# The interface between a minibinder and a Pseudomonas phage tail assembly chaperone

The target was a phage tail assembly chaperone from Pseudomonas: MEYYLDEKNGALFAYDDTDAAEKFAPKHLKPISGQRAKAIIEELNKPLPISMTVKERKWRDDELSSVMWLRERHRDQLEIEAPTSIDAEKFKELLLYMQALRDWPQSPDFPQIEHRPVAPSWIAEQTR

The starting design was an 80-residue minibinder: GSKELLELAKILKEALKRHKKYAEEQPSDVDVAMAIPMKDGDKVKGIAIYRVVLTKEEAIEKLEKYIELFDEAIEILEKE

Modelled complex:
């Protein structure tokens, strides 16, 4: 058994013998010991938790979706010249919050929950 | 050798089943292990092993496919 590691992405390649490795292994792969390969394989027996970045991106997407109706309602009301349910200052606060959410995954503080964009307090008072 | 490759294939098939069950229990995206047997003609010559972040649905679909490929690969290796 010949073992190789792609250091760029952590992929492990196991070949039956040296002839198979010489014929098929990409040249950028690094040979590794059987002991190191066994340790990597043993880590595969453990289910991995969802990464904090995956969970936090999911939260961001859900939060954007949860407030989208407020933007659509305001713009519909303006378009038909109806009285708006929220004033222009609140609408600006909503748009700033939505932009902060869109930018959240690029923040150096991401995915730390304690540094999430903070929703305007009046949003929780809105009902569909 | 082929005996060692067969034992690795059995270990990895069971690992893929565990990752599939894990993915089925999750609400969204998952970070799972994948493994693919590598063929040269009618023979199995190696195995590629990696991790990937996928949607739940993509992970289950690929894990099911790769488990089936390991069933075939183990059958080939046992005949040797």

All structures were predicted, and every binding outcome was inferred from them rather than measured.

## The paired strands and their surroundings

Changing glutamate 4 to valine and aspartate 29 to arginine gave a binder predicted to be on par with the starting design, which remained the current lead. In the binder's first helix, Val4 rested against target Met1 as the glutamate had. Loop residue 29 gave up only a marginal contact with target Ile50, suggesting that neither acidic group had contributed much.

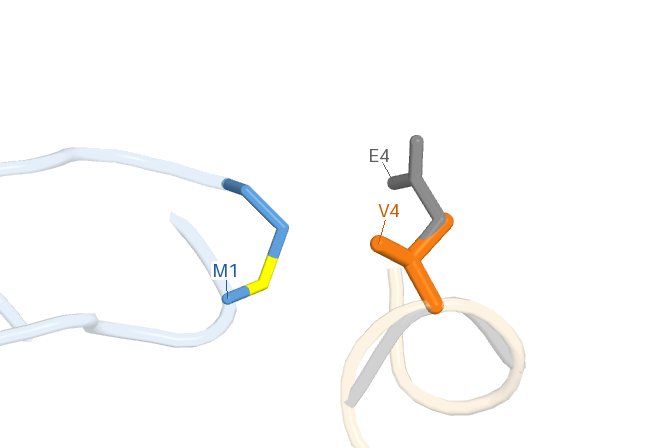
Glutamate 4 to valine beside target Met1, with the old binder laid onto the new pose (old side chain gray, new orange, target blue). These views use one predicted model apiece and draw its polar contacts as dashes; the text counts only contacts that most of the models share.

Predicted affinity following the replacements glycine 1 to tyrosine and isoleucine 47 to asparagine turned out lower. Tyr1 lost the backbone hydrogen bond that glycine had made with target Asp16. Asn47, in the binder's second strand, still paired with target Ala14, although asparagine generally suits a strand less well than isoleucine does.

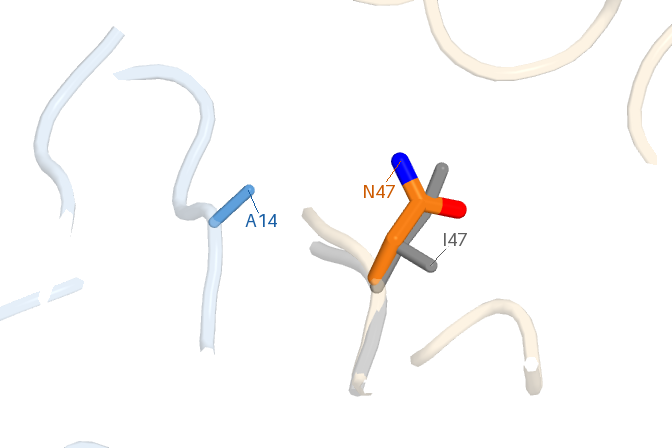
Isoleucine 47 to asparagine, with target Ala14.

For glutamine 26 to leucine with glycine 46 to aspartate, the prediction was that binding deteriorated sharply. Loop residue 26 stayed against target Ile50. In the second strand, Asp46 pressed on target Tyr15, which glycine had only grazed, and binder Met38 lost its contact with that ring. The salt bridge from binder Asp40 to target Lys23 and the backbone bond from binder Lys45 to target Asp16 also disappeared, suggesting that the added side chain disturbed the strand pairing.

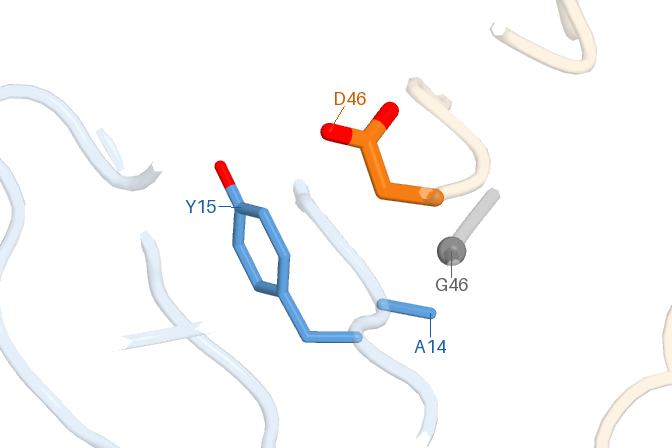
Glycine 46 to aspartate, with target Ala14 and Tyr15.

In the variant combining alanine 15 to glutamate and alanine 33 to arginine, modelled recognition of the target was far poorer than in the current lead. Helical Glu15 lay against target Asn45, and Arg33, in the first strand, kept alanine's contact with target Leu44. However, binder His19 lost its hydrogen bond to the Leu44 backbone, and binder Arg51 left target Leu48. The longer side chains may have crowded the end of the target helix.

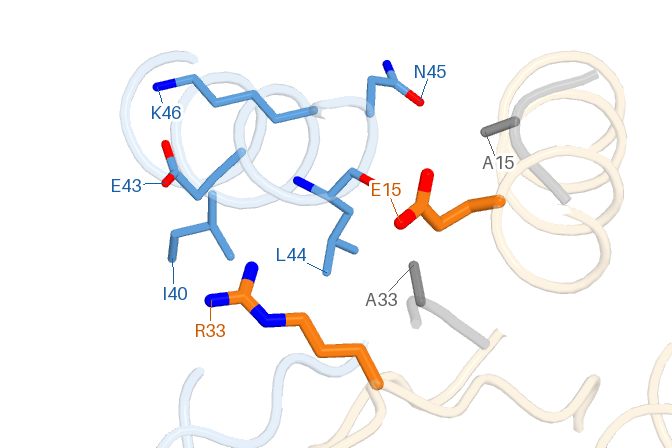
Alanine 33 to arginine and alanine 15 to glutamate, with target Glu43, Leu44, Asn45 and Lys46.

When aspartate 31 to asparagine and lysine 45 to arginine were applied, predicted binding went up, and this variant became the current lead. Asn31, in the first strand, settled against target Leu48. Arg45, in the second, kept the backbone bond to target Asp16 while adding salt bridges to Asp16 and Asp17 and packing against Asp16, Ala20 and Phe24. Its broad, positive guanidinium group plausibly suited this acidic loop, although binder Ser2 lost its hydrogen bond there.

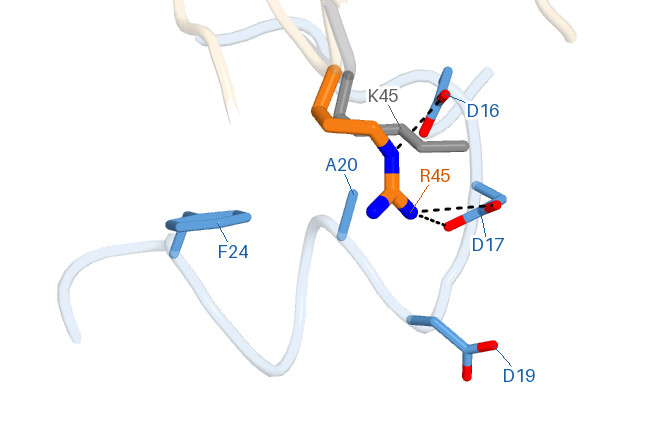
Lysine 45 to arginine, with target Asp16, Asp17, Asp19, Ala20 and Phe24.

## The end of the target helix and the adjoining loop

Changing glycine 46 to arginine and arginine 51 to alanine gave a binder expected to be poorer than the current lead. From the second strand, Arg51 had hydrogen-bonded to the backbone of target Glu43 and Lys46 and lain across Leu44 and Leu48; alanine merely brushed Leu48. Binder Arg46 met target Tyr15 and Phe24, and binder Met38 again lost Tyr15. Either replacement could have been responsible.

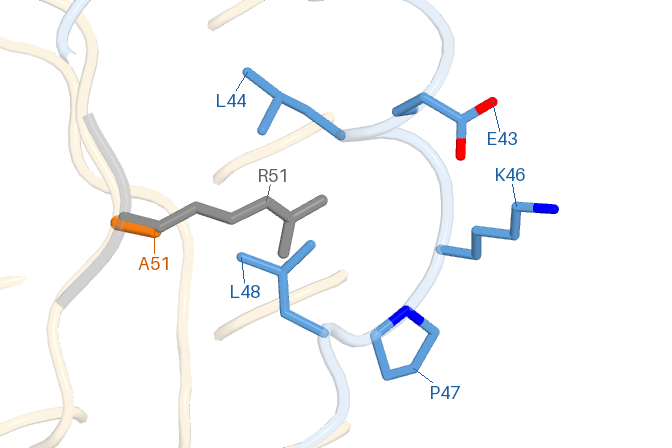
Arginine 51 to alanine, with target Glu43, Leu44, Lys46 and Leu48.

Computed affinity following leucine 12 to phenylalanine and arginine 51 to valine turned out much lower. In the first helix, leucine had only grazed target Leu44, whereas Phe12 reached target Ile41. Val51, however, lost arginine's hydrogen bonds and nearly all its packing. The end of a helix exposes backbone carbonyls, to which a valine side chain can offer no donor.

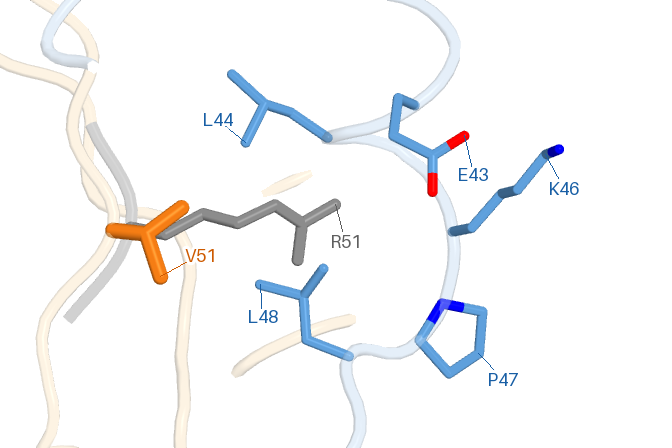
Arginine 51 to valine, with target Glu43, Leu44, Lys46 and Leu48.

In the variant carrying alanine 33 to valine, aspartate 40 to asparagine and arginine 51 to glycine, predicted recognition was poorer. Val33 fitted more closely against target Leu44, but neutral Asn40, in the first strand, lost the salt bridge to target Lys23, and Gly51 lost the bonds to the target backbone. Gains elsewhere, including a salt bridge from binder Arg45 to target Asp19, apparently did not compensate.

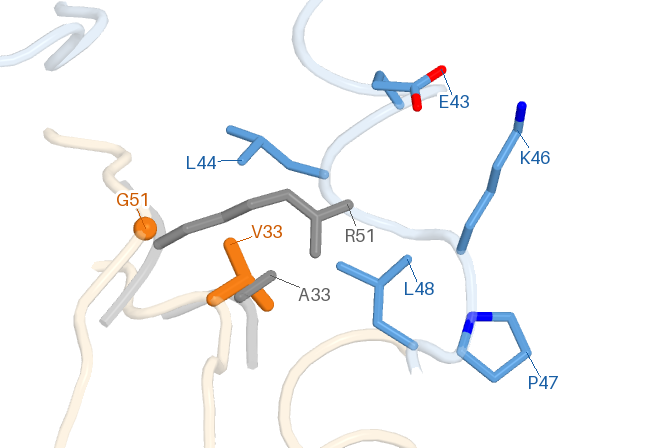
Arginine 51 to glycine and alanine 33 to valine, with target Glu43, Leu44, Lys46 and Leu48.

When histidine 19 to asparagine, alanine 35 to asparagine and valine 53 to arginine were applied, modelled binding stayed flat, and the current lead was retained. The hydrogen bond from helical residue 19 moved from the backbone of target Leu44 to that of Asn45. Strand residue 35, previously without a stable partner, also bonded to Asn45. These gains may have been offset as binder Arg18 lost its bond to Asn45 and residue 53 left target Val54.

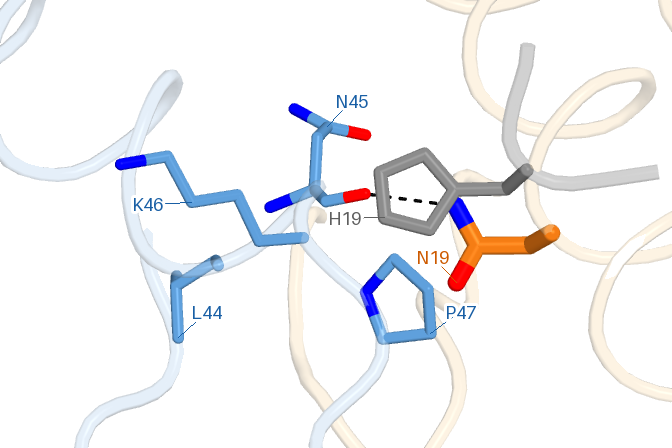
Histidine 19 to asparagine, with target Leu44, Asn45, Lys46 and Pro47.

For leucine 12 to tyrosine, histidine 19 to tyrosine and aspartate 29 to valine, the prediction was that binding deteriorated greatly. Tyr12 reached target Ile41, Tyr19 added a bond to the backbone of target Lys46, and Val29 remained peripheral. Binder Arg45 stopped packing against target Asp16, but the contacts hardly explained so large a decline. Both variants with an aromatic residue at binder position 12 fared very poorly, hinting at limited room there.

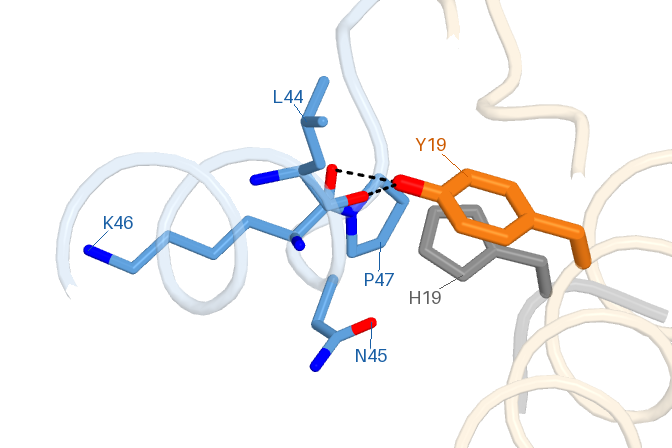
Histidine 19 to tyrosine, with target Leu44, Asn45, Lys46 and Pro47.

## The binder's second strand and first helix

Changing arginine 45 to asparagine and arginine 51 to tyrosine gave a binder predicted to be poorer than the current lead. Asn45 preserved the backbone pairing but lost the salt bridges to target Asp16 and Asp17. Tyr51 covered target Leu44 and Leu48 without arginine's hydrogen bonds. Since most of the packing survived, the missing polar interactions were the likelier cause.

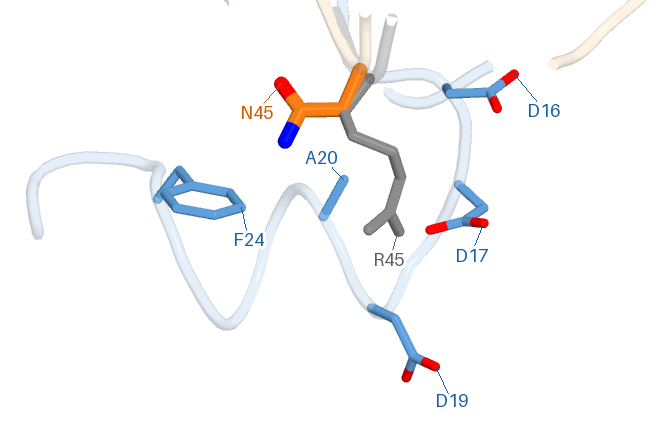
Arginine 45 to asparagine, with target Asp16, Asp17, Ala20 and Phe24.

Predicted affinity following leucine 5 to isoleucine, tyrosine 22 to serine and isoleucine 49 to phenylalanine turned out far lower. In the helix, Ile5 still touched target Met1 and Asp16, and Ser22 still touched target Pro47. Phe49 kept its strand pairing with target Leu12 and reached Ile41 and Leu44 as well. The contacts thus left the result unexplained, though the changes in size and branching might have strained the binder's own packing.

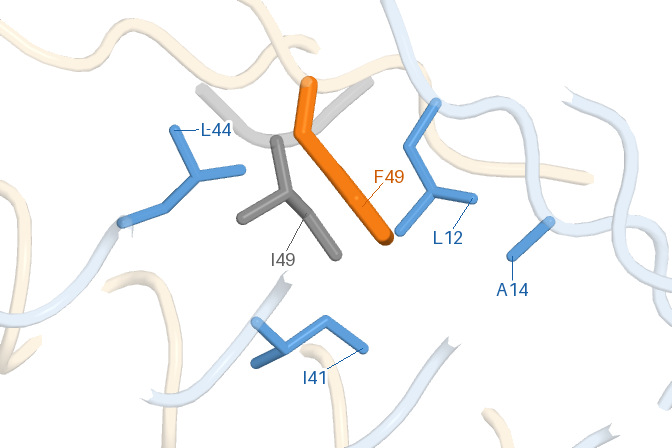
Isoleucine 49 to phenylalanine, with target Leu12, Ala14, Ile41 and Leu44.

For leucine 5 to histidine with arginine 18 to aspartate, both in the first helix, the computed result was that binding deteriorated. His5 kept leucine's target neighbours, Met1 and Asp16, but presented a more polar surface to them. The short Asp18 lost arginine's hydrogen bond and packing with target Asn45, and binder Gly1 lost its backbone bond to target Asp16. New bonds from binder Glu4 and His19 seemingly did not make up the difference.

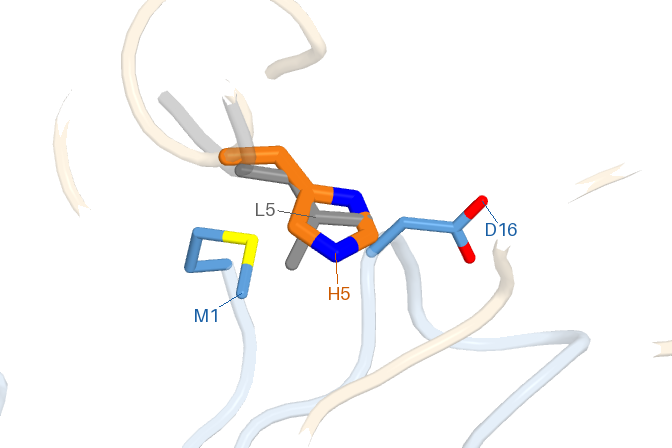
Leucine 5 to histidine, with target Met1 and Asp16.

In the variant combining leucine 12 to glutamine and arginine 51 to lysine, predicted recognition was improved, making it the current lead. Gln12 formed a hydrogen bond to target Asn45, while binder Arg18 lost its own and binder His19 shifted onto the Asn45 backbone. Lys51 bonded to the backbone of target Leu44 and Lys46. A flexible amide probably suited the polar end of the target helix, while lysine preserved the long, positive donor at position 51.

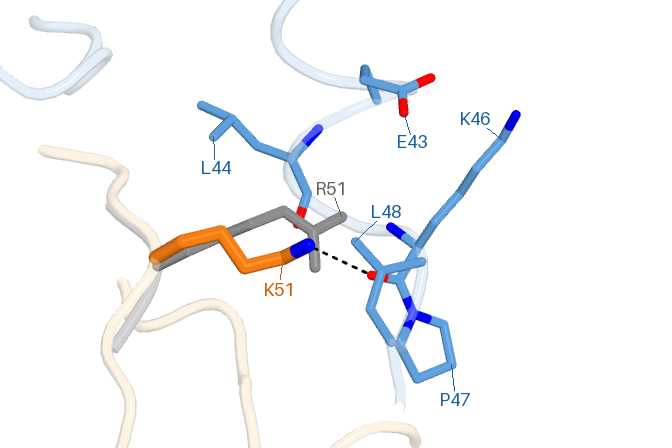
Arginine 51 to lysine, with target Glu43, Leu44, Lys46 and Leu48.

When proline 27 to valine, arginine 45 to methionine and glycine 46 to aspartate were applied, predicted binding went down steeply. Loop residue 27 had no lasting target contact in either form. Uncharged Met45 still lay against target Ala20 and Phe24 but forfeited the salt bridges. Asp46 again pressed on target Tyr15, and binder Met38 lost both Tyr15 and Phe13, consistent with crowding beside the paired strands.

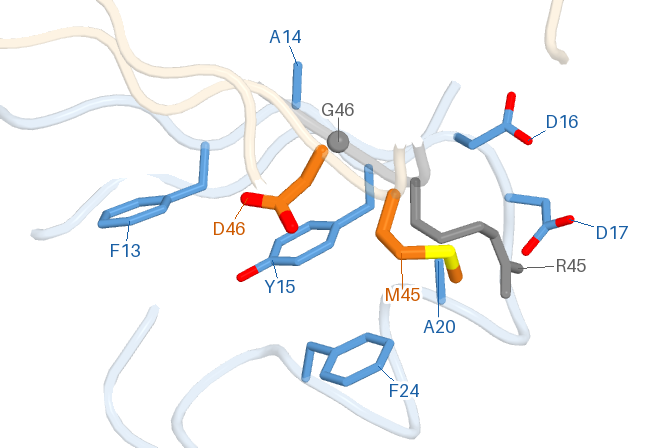
Arginine 45 to methionine and glycine 46 to aspartate, with target Phe13, Tyr15, Asp16, Asp17 and Phe24.

## The binder's first strand and its neighbours

Changing histidine 19 to asparagine, proline 37 to leucine and methionine 38 to isoleucine gave a binder expected to be better, and it became the current lead. Asn19 kept the bond to the backbone of target Asn45. Ile38 stayed on target Tyr15 and exchanged Phe13 for Phe24, while binder Lys51 gained a bond to the backbone of target Glu43. Leu37 made no stable target contact, but removing a proline may have regularised the first strand. The share due to each replacement could not be separated.

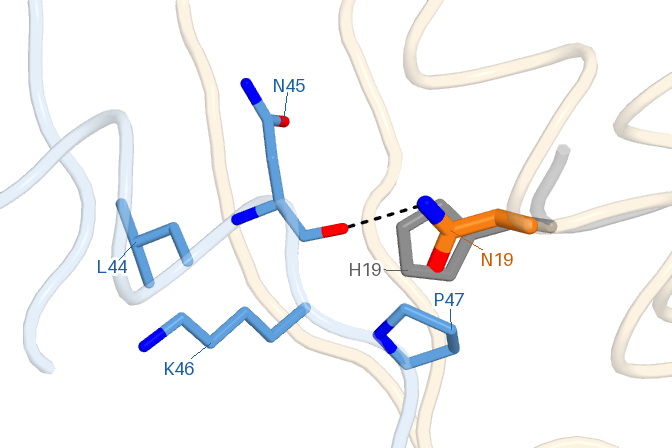
Histidine 19 to asparagine, with target Leu44, Asn45, Lys46 and Pro47.

Modelled affinity following alanine 33 to tyrosine and aspartate 40 to phenylalanine turned out much lower. Tyr33 lay against target Leu44 and Leu48 instead of Asn45. Binder Asn19 lost its hydrogen bond, and both it and binder Tyr22 left target Pro47, as though the new ring had pushed the binder's helix aside. Phe40 retained contact with target Phe24 but could not form the salt bridge to Lys23.

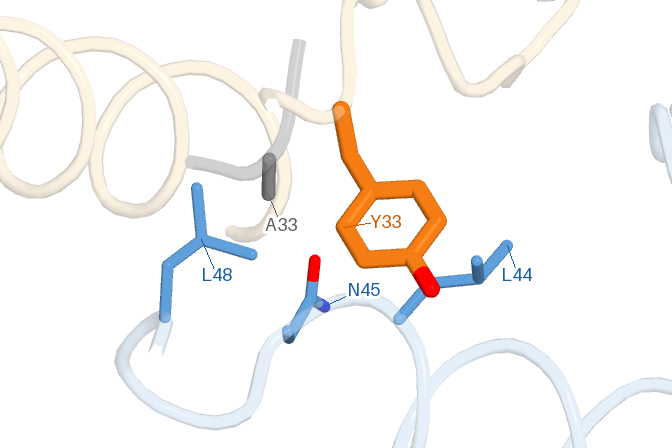
Alanine 33 to tyrosine, with target Leu44, Asn45 and Leu48.

For alanine 33 to glycine with lysine 51 to arginine, the prediction was that binding held steady, so the current lead was kept. Gly33 gave up alanine's contact with target Asn45. Arg51, like lysine, bonded to the backbone of target Glu43 and Lys46 and covered Leu44 and Leu48, though it lacked the bond to Leu44. Either basic residue therefore appeared serviceable.

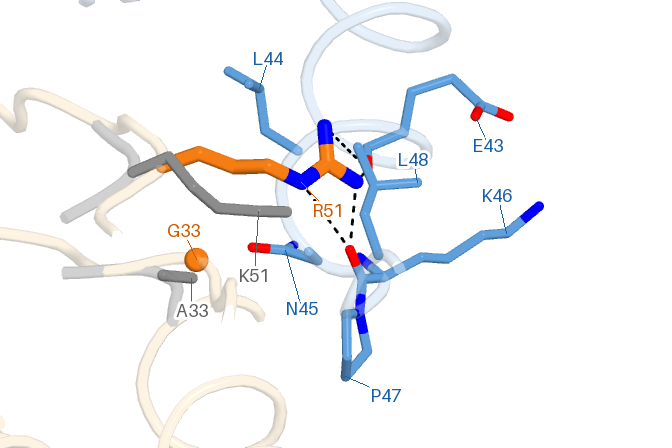
Lysine 51 to arginine and alanine 33 to glycine, with target Glu43, Leu44, Asn45, Lys46 and Leu48.

## The interface as a whole

The best design carried Gln12, Asn19, Asn31, Leu37, Ile38, Arg45 and Lys51. It was predicted to bind far better than the starting design, and its interface was modelled with confidence.

Its sequence was: GSKELLELAKIQKEALKRNKKYAEEQPSDVNVAMAILIKDGDKVRGIAIYKVVLTKEEAIEKLEKYIELFDEAIEILEKE

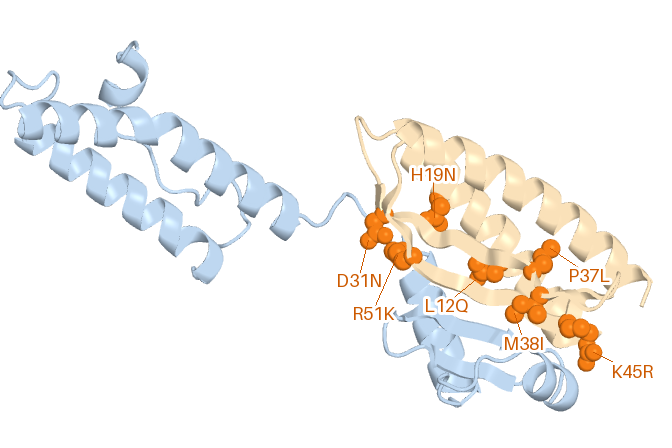
The whole final complex, with the target pale blue, the binder pale orange and side chains that differ from the start as orange spheres.

Because every variant combined replacements, the preferences at single positions remained inferences. The predictions favoured a binder strand whose residues 45, 47 and 49 paired through the backbone with target Asp16, Ala14 and Leu12, with a positive side chain near each end. Arginine at binder position 45 engaged target Asp16 and Asp17, and lysine or arginine at 51 reached the backbone where the target helix ended.

Around that strand, they favoured a hydrophobic residue at binder position 38 against target Tyr15 and Phe24, and aspartate at 40 opposite target Lys23. Amides at binder positions 12 and 19 suited target Asn45, while binder Tyr22 and Asn31 lay along the target loop around Leu48.

The predictions also favoured leaving space, with glycine at binder position 46 and alanine or glycine at 33. They disfavoured variants with larger residues at those sites, aromatic rings at 12 or 49, or neutral side chains at 40, 45 or 51, even when such variants gained new contacts with the target.